Substitutions in a minibinder against an isochorismatase-like domain-containing protein

The target is an isochorismatase-like domain-containing protein.

Target sequence: MAQIIKNAALLVMDMQAGILRNLPDATSLINNTVKAITTARDNKIPIIYVVVGFRSNMPEISNNNKAFTASKERFANVDMNEFMKIETALAPQPNDITVVKRRFSAFTGSDLEVILRAKNIQQVVLTGISTSGVVLSTVREAADKDYQIAVLSDCCADTDDEVHRVLCTKIFPRQADVITVDEWKNTINQ

Starting binder sequence: MTELEREVLEAAKAFLREMGVISSERSLRRLVRAGMRRRGSSDPSDYDLARELADRYFFVRLF

The two are predicted to dock like this:
């Protein structure tokens, strides 16, 4: 079912200290994502880290946007540099690509698609948090842009496990291959 | 679940409801249990803990 497509990229989304510390236990998510990163490096699959953050005074946040307006108050006491740090266990390397997003989708207002098109990427392999945020919006936008999509379900998480389950079992399969990191690794190593 | 854990859970659910969020009880229980395990003698009151946990739950969902 999961196809190996030449020119895939692994997207590691919002796996940043400021978000992960809010999970009751991020250990499994982090360990599975490390497995995905290791698999990508071993097979010369490009890795793109995606982080969310805002400038001082948050000029990027629109009063028209209900969700991001709600987040503005919560950022008042947040060091943005610390918030945006990629989880150190994921071992980002100096030459790895990092994309900064300002909305739910990894595409909206970022240079993600410039990079994907420059590298002739045809498939995006999605990991990250939250399943109902960045993952959902990126699945929808990638599908509308004609990318082939894989979602590594055990490399995604949400603070609401029912929402995660529904998205991965009933929503994403209409537009993506939803597989575990081990299934993805086995497909590559055939 | 202990009676104390249930009290914190219900307070956190009430805070989330005020934020317009319907929470999965299973997921919120896990957050409550983890938060209460890390609690020490000088930690915040049950009300303050419930508010903190609700804020953490909500905050992740903004991304």
């Amino acid at each position: 079912m999961a196809q190996i497509i030449k020119n895939a990229a692994l997207l590691v989304m919002d796996m940043q200290a400021g978000i992960l510390r809010n999970l009751p236990d991020a250990t499994s998510l982090i360990n599975n994502t490390v497995k995905a990163i290791t698999t990508a490096r071993d097979n010369k699959i490009p890795i793109i880290y995606v982080v969310v953050g805002f400038r001082s005074n948050m000029p990027e946040i629109s009063n028209n946007n209900k969700a991001f307006t709600a987040s503005k108050e919560r950022f008042a006491n947040v060091d943005m540099n610390e918030f945006m740090k990629i989880e150190t266990a994921l071992a980002p390397q100096p030459n790895d690509i990092t994309v900064v997003k300002r909305r739910f989708s990894a595409f909206t207002g970022s240079d993600l698609e410039v990079i994907l098109r420059a590298k002739n990427i045809q498939q995006v392999v999605l990991t990250g948090i939250s399943t109902s945020g960045v993952v959902l919006s990126t699945v929808r936008e990638a599908a509308d842009k004609d990318y082939q999509i894989a979602v590594l379900s055990d490399c995604c998480a949400d603070t609401d496990d029912e929402v995660h389950r529904v998205l991965c079992t009933k929503i994403f399969p209409r537009q993506a291959d939803v597989i575990t990191v081990d299934e993805w690794k086995n497909t590559i190593n055939q | 679940m202990t009676e104390l854990e249930r009290e914190v859970l219900e307070a956190a659910k009430a805070f989330l409801r005020e934020m317009g969020v319907i929470s999965s009880e299973r997921s919120l229980r896990r957050l409550v249990r983890a938060g209460m395990r890390r609690r020490g003698s000088s930690d915040p009151s049950d009300y303050d803990l419930a508010r903190e946990l609700a804020d953490r739950y909500f905050f992740v969902r903004l991304f």

All structures described here, and all gains, losses and neutral effects, are computational estimates rather than measurements.

The first mutant of the binder combines Glu3Ala, Leu31Tyr and Phe58Tyr, and is expected to make little difference. On binder helix 2, Tyr31 keeps the leucine's contact with target Pro24, reaches Thr159 and hydrogen-bonds to the backbone of Asn22. On helix 3, Tyr58 stays against target Arg74 but loses Ala70, while position 3 in helix 1 has no lasting contact either way. The gains and losses may cancel, and the starting binder remains the parent sequence.

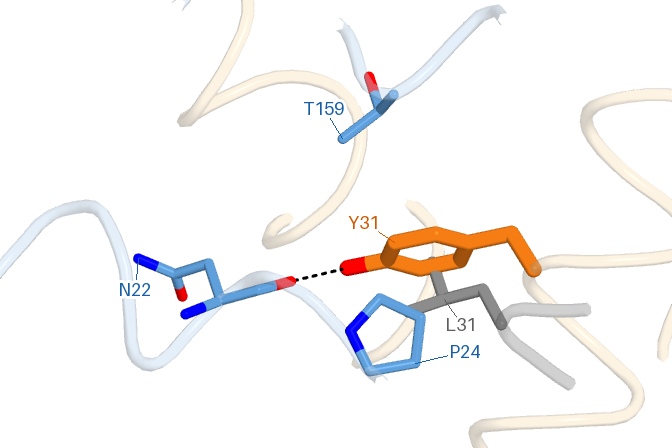
Leu31Tyr is shown near target Asn22, Pro24 and Thr159, with the old side chain gray, the new one orange and target residues blue. Dashes in these pictures mark polar contacts in a single prediction; a bond that most other predictions lack is treated as absent in the text.

Ser23Thr, Phe59Trp and Leu62Phe together are expected to hurt. In the parent sequence, loop residue Ser23 grazes target Asp160, Phe59 lies against target Arg74, Phe75 and Phe83, and Leu62 meets target Ser71. The mutant cannot be placed reliably on the target. Two larger side chains may crowd the end of helix 3, but their effects are not separated.

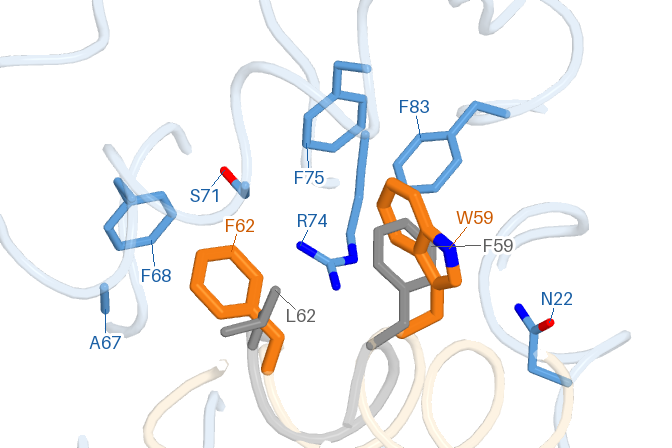
Phe59Trp and Leu62Phe are shown with target Phe68, Ser71, Arg74, Phe75 and Phe83.

Pairing Tyr57Phe with Phe59Ser is also expected to hurt. Binder Tyr57, in helix 3, hydrogen-bonds to target Asp160, presumably through the hydroxyl that phenylalanine lacks. Serine at 59 is small and polar, a poor stand-in for a ring lying against two target phenylalanines. Either loss could matter, and the mutant's own contacts are uncertain.

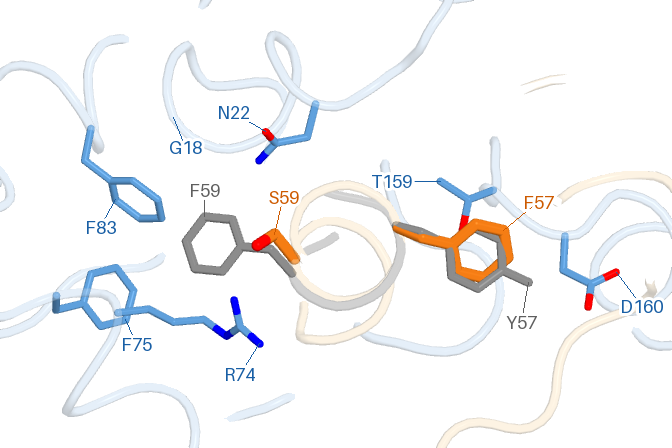
Tyr57Phe and Phe59Ser are shown with target Arg74, Phe75, Phe83, Thr159 and Asp160.

The next mutant carries Arg30Asn and Val60Gln, a combination predicted to hurt. Binder Arg30 only brushes target Pro24 and Asp161, whereas Val60 in helix 3 nestles against target Asn22, Leu23 and Thr159. No dependable arrangement emerges for the mutant, possibly because a longer, polar glutamine fits poorly in the space occupied by valine.

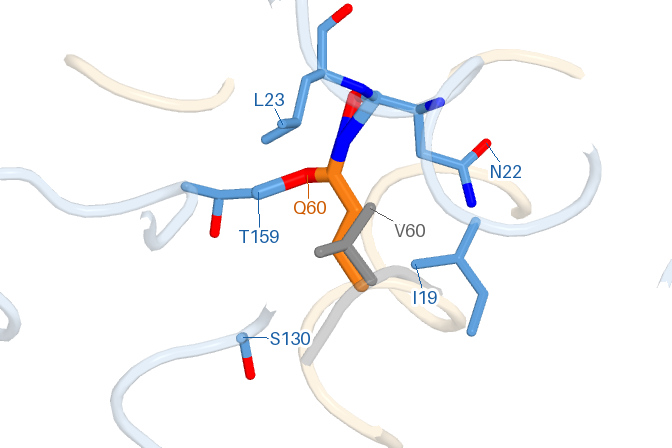
Val60Gln is shown with target Ile19, Asn22, Leu23 and Thr159.

Ser27Met alone is expected to help. The serine, in helix 2, hydrogen-bonds to target Thr159 and Asp161; methionine instead lies against both Pro24 and Thr159, bridging two target loops. Elsewhere, binder Met19 gains contact with target Arg74, binder Ser24 shifts its hydrogen bonding from target Asp160 to Thr159, and binder Tyr57 loses its hydrogen bonds. Nonpolar contact between the loops appears to be worth more than the polar bonds given up. This mutant becomes the parent sequence.

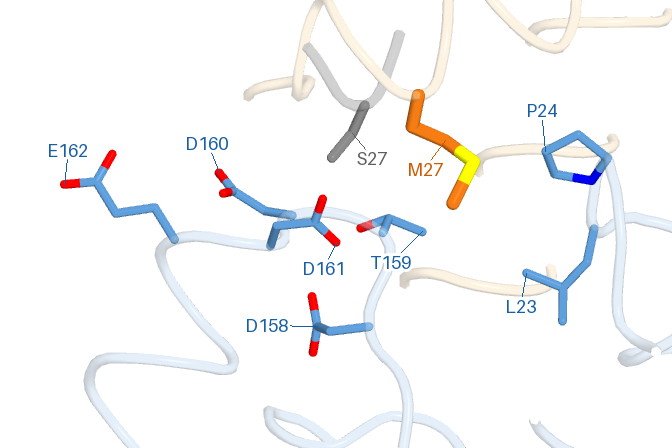
Ser27Met is shown with target Pro24, Thr159, Asp160 and Asp161.

Phe58Lys with Phe63Gln is expected to hurt severely. Binder Phe58 rests against target Ala70, Ser71 and Arg74, where lysine would bring like charges together. The terminal Phe63 sits among target Ile19, Val52, Phe68, Phe75 and Phe83, and its backbone hydrogen-bonds to that of Val134. Glutamine is probably ill suited to this hydrophobic pocket, although the mutant has no reliable placement and neither substitution is tested alone.

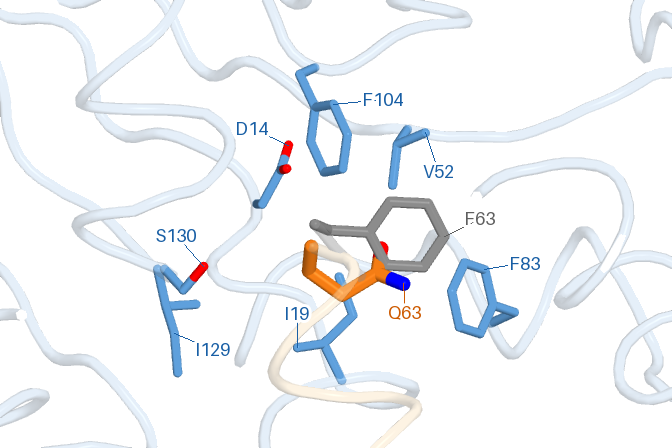
Phe63Gln is shown with target Ile19, Val52, Phe83 and Phe104.

Phe58Leu and Leu62Ile are jointly predicted to hurt. In the parent sequence, Phe58 covers target Ala70, Ser71 and Arg74, and Leu62 now touches target Ala67, Phe68 and Phe104. How the mutant sits is unresolved. Both replacements remain hydrophobic, which suggests that size or shape also matters on this part of helix 3.

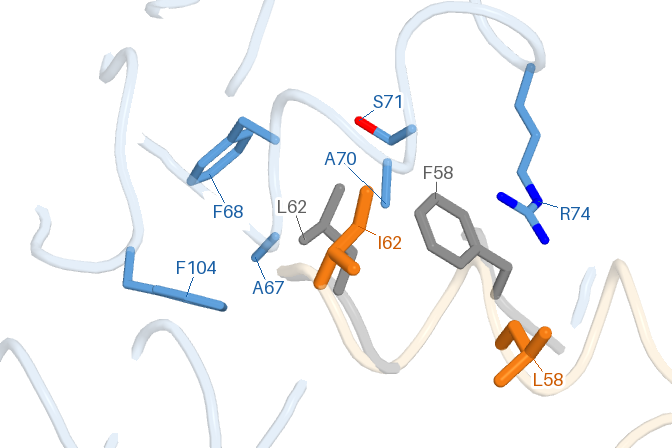
Phe58Leu and Leu62Ile are shown with target Ala67, Phe68, Ala70, Arg74 and Phe104.

Introducing Ser24Arg and Leu31Ala is expected to hurt greatly. Binder Ser24, in a loop, hydrogen-bonds to the backbone of target Thr159 and sits against Asp160, a spot that may be too tight for arginine despite the favorable charge. Alanine at 31 removes most of the side chain that meets target Pro24. Both explanations are tentative, since the mutant yields no trustworthy complex.

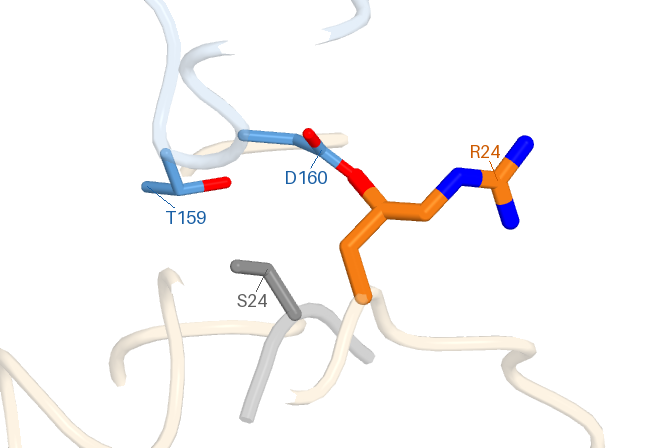
Ser24Arg is shown with target Thr159 and Asp160.

Arg26Lys together with Arg61Tyr is expected to help greatly. Lys26, in helix 2, preserves the arginine's salt bridge to target Asp161. In helix 3, Arg61 rests against target Thr159, while Tyr61 only skims Ser130 and Thr159. These contacts do not explain so large a gain, and neither substitution can be credited alone. Both pass into the parent sequence.

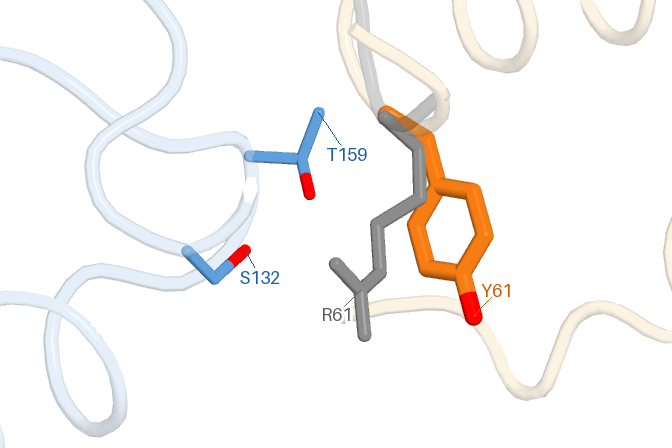
Arg61Tyr is shown with target Ser132 and Thr159.

The reversion Met27Ser is predicted to hurt badly. Serine regains a hydrogen bond to the backbone of target Thr159 but gives up the methionine's packing against Pro24 and Thr159. Binder Tyr57 loses a hydrogen bond to target Thr159 and binder Val60 loses target Ile129, while binder Arg30 gains a salt bridge to target Asp161. The result again points to a preference for nonpolar bulk here, and Met27 stays.

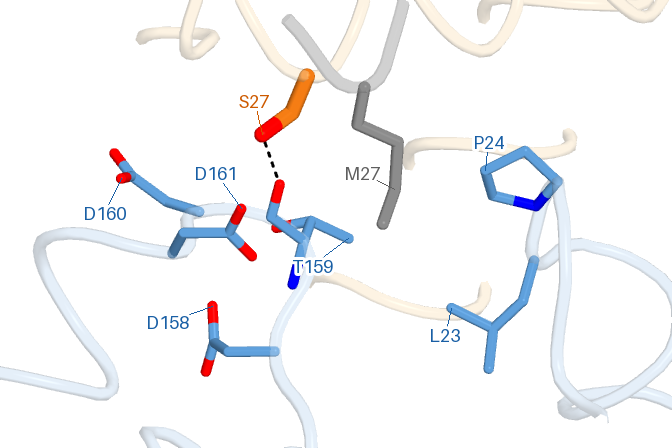
Met27Ser is shown with target Leu23, Pro24, Thr159 and Asp161.

On its own, Val60Asn is expected to hurt severely. The valine is surrounded by target Asn22, Leu23, Ile129 and Thr159, and without it the binder finds no well-defined position. Asparagine is similar in size, so the likely cause is the burial of a polar amide beside hydrophobic side chains. This agrees with the earlier mutant containing Gln60.

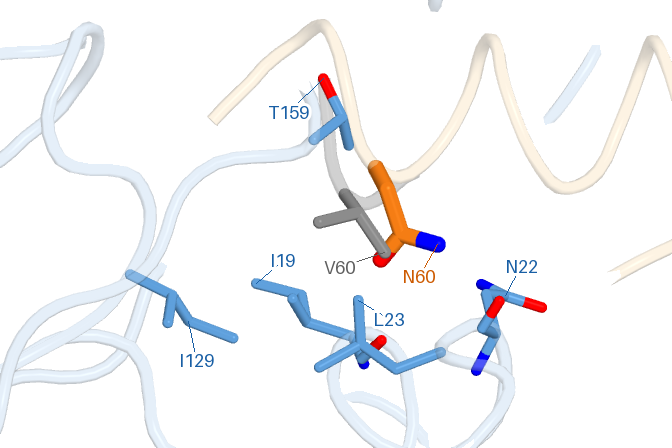
Val60Asn is shown with target Asn22, Leu23, Ile129 and Thr159.

Combining Pro44Met and Phe59Met is expected to help. Position 44 lies in a binder loop and makes no persistent target contact before or after. Met59 retains target Arg74, Phe75 and Phe83 but loses Val78, and binder Leu62 loses target Phe68 and Phe104. A flexible hydrophobic chain may settle more easily here, or the loop change may act indirectly; the contacts leave the gain unexplained. Both substitutions are carried forward.

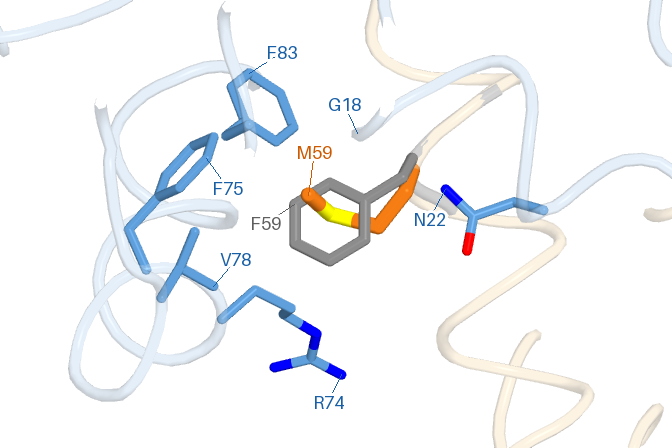
Phe59Met is shown with target Arg74, Phe75, Val78 and Phe83.

Leu31Thr plus Arg56Lys is predicted to hurt. In helix 3, Lys56 reproduces the arginine's hydrogen bond to the backbone of target Arg21 and its contact with Asn22. The shorter Thr31, however, scarcely reaches target Pro24. Reduced coverage of that proline is the more plausible cause, in line with the earlier mutant containing Ala31.

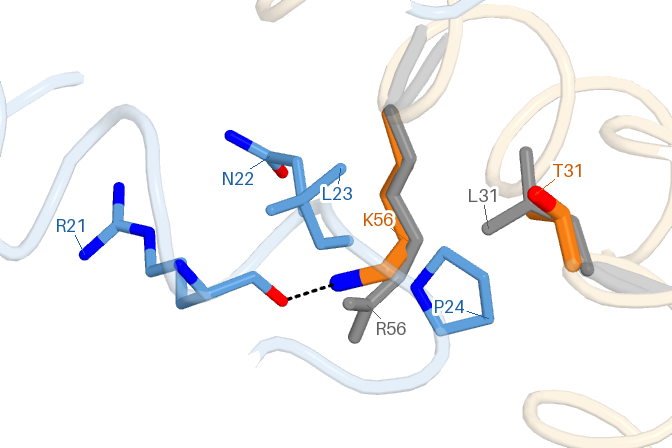
Leu31Thr and Arg56Lys are shown with target Arg21, Asn22, Leu23 and Pro24.

The set Leu31Tyr, Ser41Asp and Phe58Tyr is expected to help. Tyr31 keeps target Pro24, adds contact with Asn22 and hydrogen-bonds to its backbone. Tyr58 keeps target Arg74 but not Ala70, and loop position 41 stays off the interface. Binder Ala34 also gains target Pro24, and binder Tyr57 bonds to the backbone of target Thr159. Both tyrosines appear in the neutral first mutant, so the benefit may depend on the changed parent sequence or on the accompanying substitution. All three are retained.

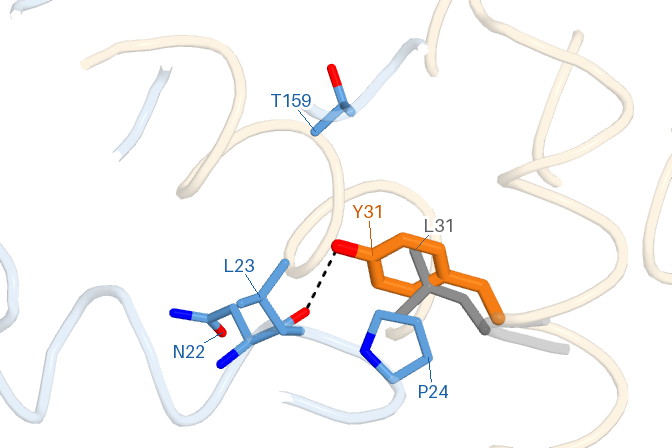
Leu31Tyr is shown with target Asn22, Leu23, Pro24 and Thr159.

Together, Arg30Gln and Tyr61Lys are expected to hurt. Gln30 touches target Pro24 as the arginine does, and Lys61 trades faint contact with target Ser130 and Thr159 for faint contact with Phe104 and Thr159. The contacts offer no clear reason. Given the earlier gain involving Arg61Tyr, position 61 may favor an aromatic ring over a positive charge, but no mutant isolates it.

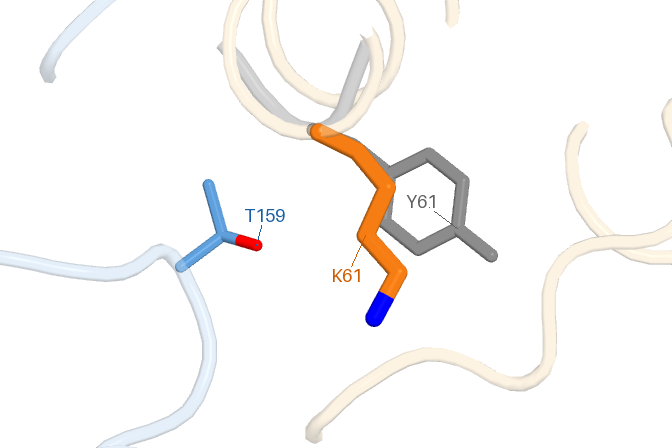
Tyr61Lys is shown with target Thr159.

Leu62Phe by itself is expected to be neutral. Leucine touches target Ala67 and Ser71, and phenylalanine extends this to Phe68, Phe75 and Phe104. Binder Tyr58 gains a hydrogen bond to target Ser71, but binder Phe63 loses target Phe68, so the adjacent rings may compete for one surface. The parent sequence keeps Leu62.

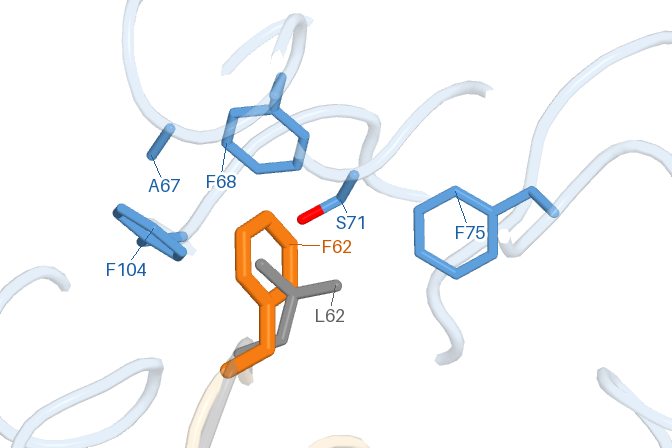
Leu62Phe is shown with target Ala67, Phe68, Ser71, Phe75 and Phe104.

Little change is expected from Arg56Lys with Tyr58Gln. Lys56 again preserves the contacts with target Arg21 and Asn22, which supports attributing the earlier loss to Thr31. Gln58 replaces ring contact with a hydrogen bond to target Arg74, while binder Met19 loses touch with that residue. The exchange appears roughly even, and neither substitution is kept.

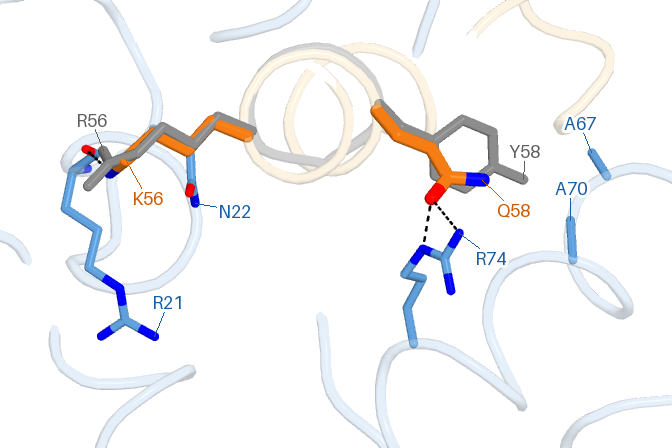
Arg56Lys and Tyr58Gln are shown with target Arg21, Asn22, Ala70 and Arg74.

The best design overall carries Arg26Lys, Ser27Met, Leu31Tyr, Ser41Asp, Pro44Met, Phe58Tyr, Phe59Met and Arg61Tyr. Together they are expected to help greatly relative to the starting binder, and the interface is modelled with confidence.

Final binder sequence: MTELEREVLEAAKAFLREMGVISSEKMLRRYVRAGMRRRGDSDMSDYDLARELADRYYMVYLF

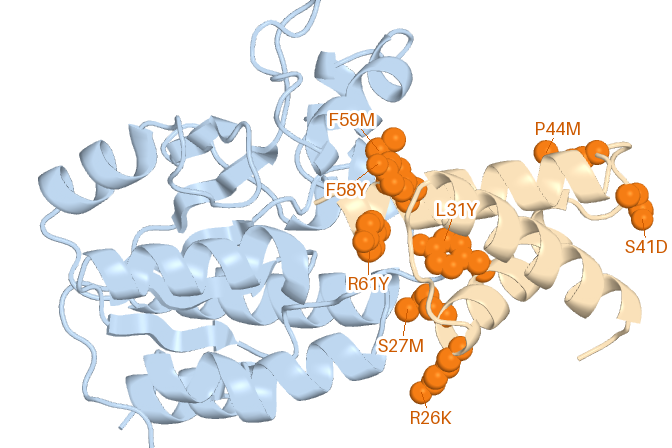
The final complex is shown with the target pale blue, the binder pale orange and side chains that differ from the start as orange spheres.

The predictions favor a binder with hydrophobic anchors near its C terminus: Phe63 in the pocket lined by target Ile19, Val52, Phe68, Phe75 and Phe83, a compact Val60 against target Leu23 and Ile129, and Met59 beside target Phe75 and Phe83. On helix 2, they favor Met27 spanning target Pro24 and Thr159, and a large residue such as Tyr31 over the same proline. Positions 27 and 60 have the firmest support, because single substitutions isolate them.

Around these anchors, the favored binder has a positive side chain at 26 for target Asp161, serine at 24 and tyrosine at 61. There appears to be room for arginine or lysine at 56, leucine or phenylalanine at 62, and an aromatic ring or glutamine at 58, facing target Arg74. The predictions argue against serine at 27 and polar residues at 60 and, less directly, against polar residues at 59 or 63, short side chains at 31, and positive charge at 24, 58 or 61.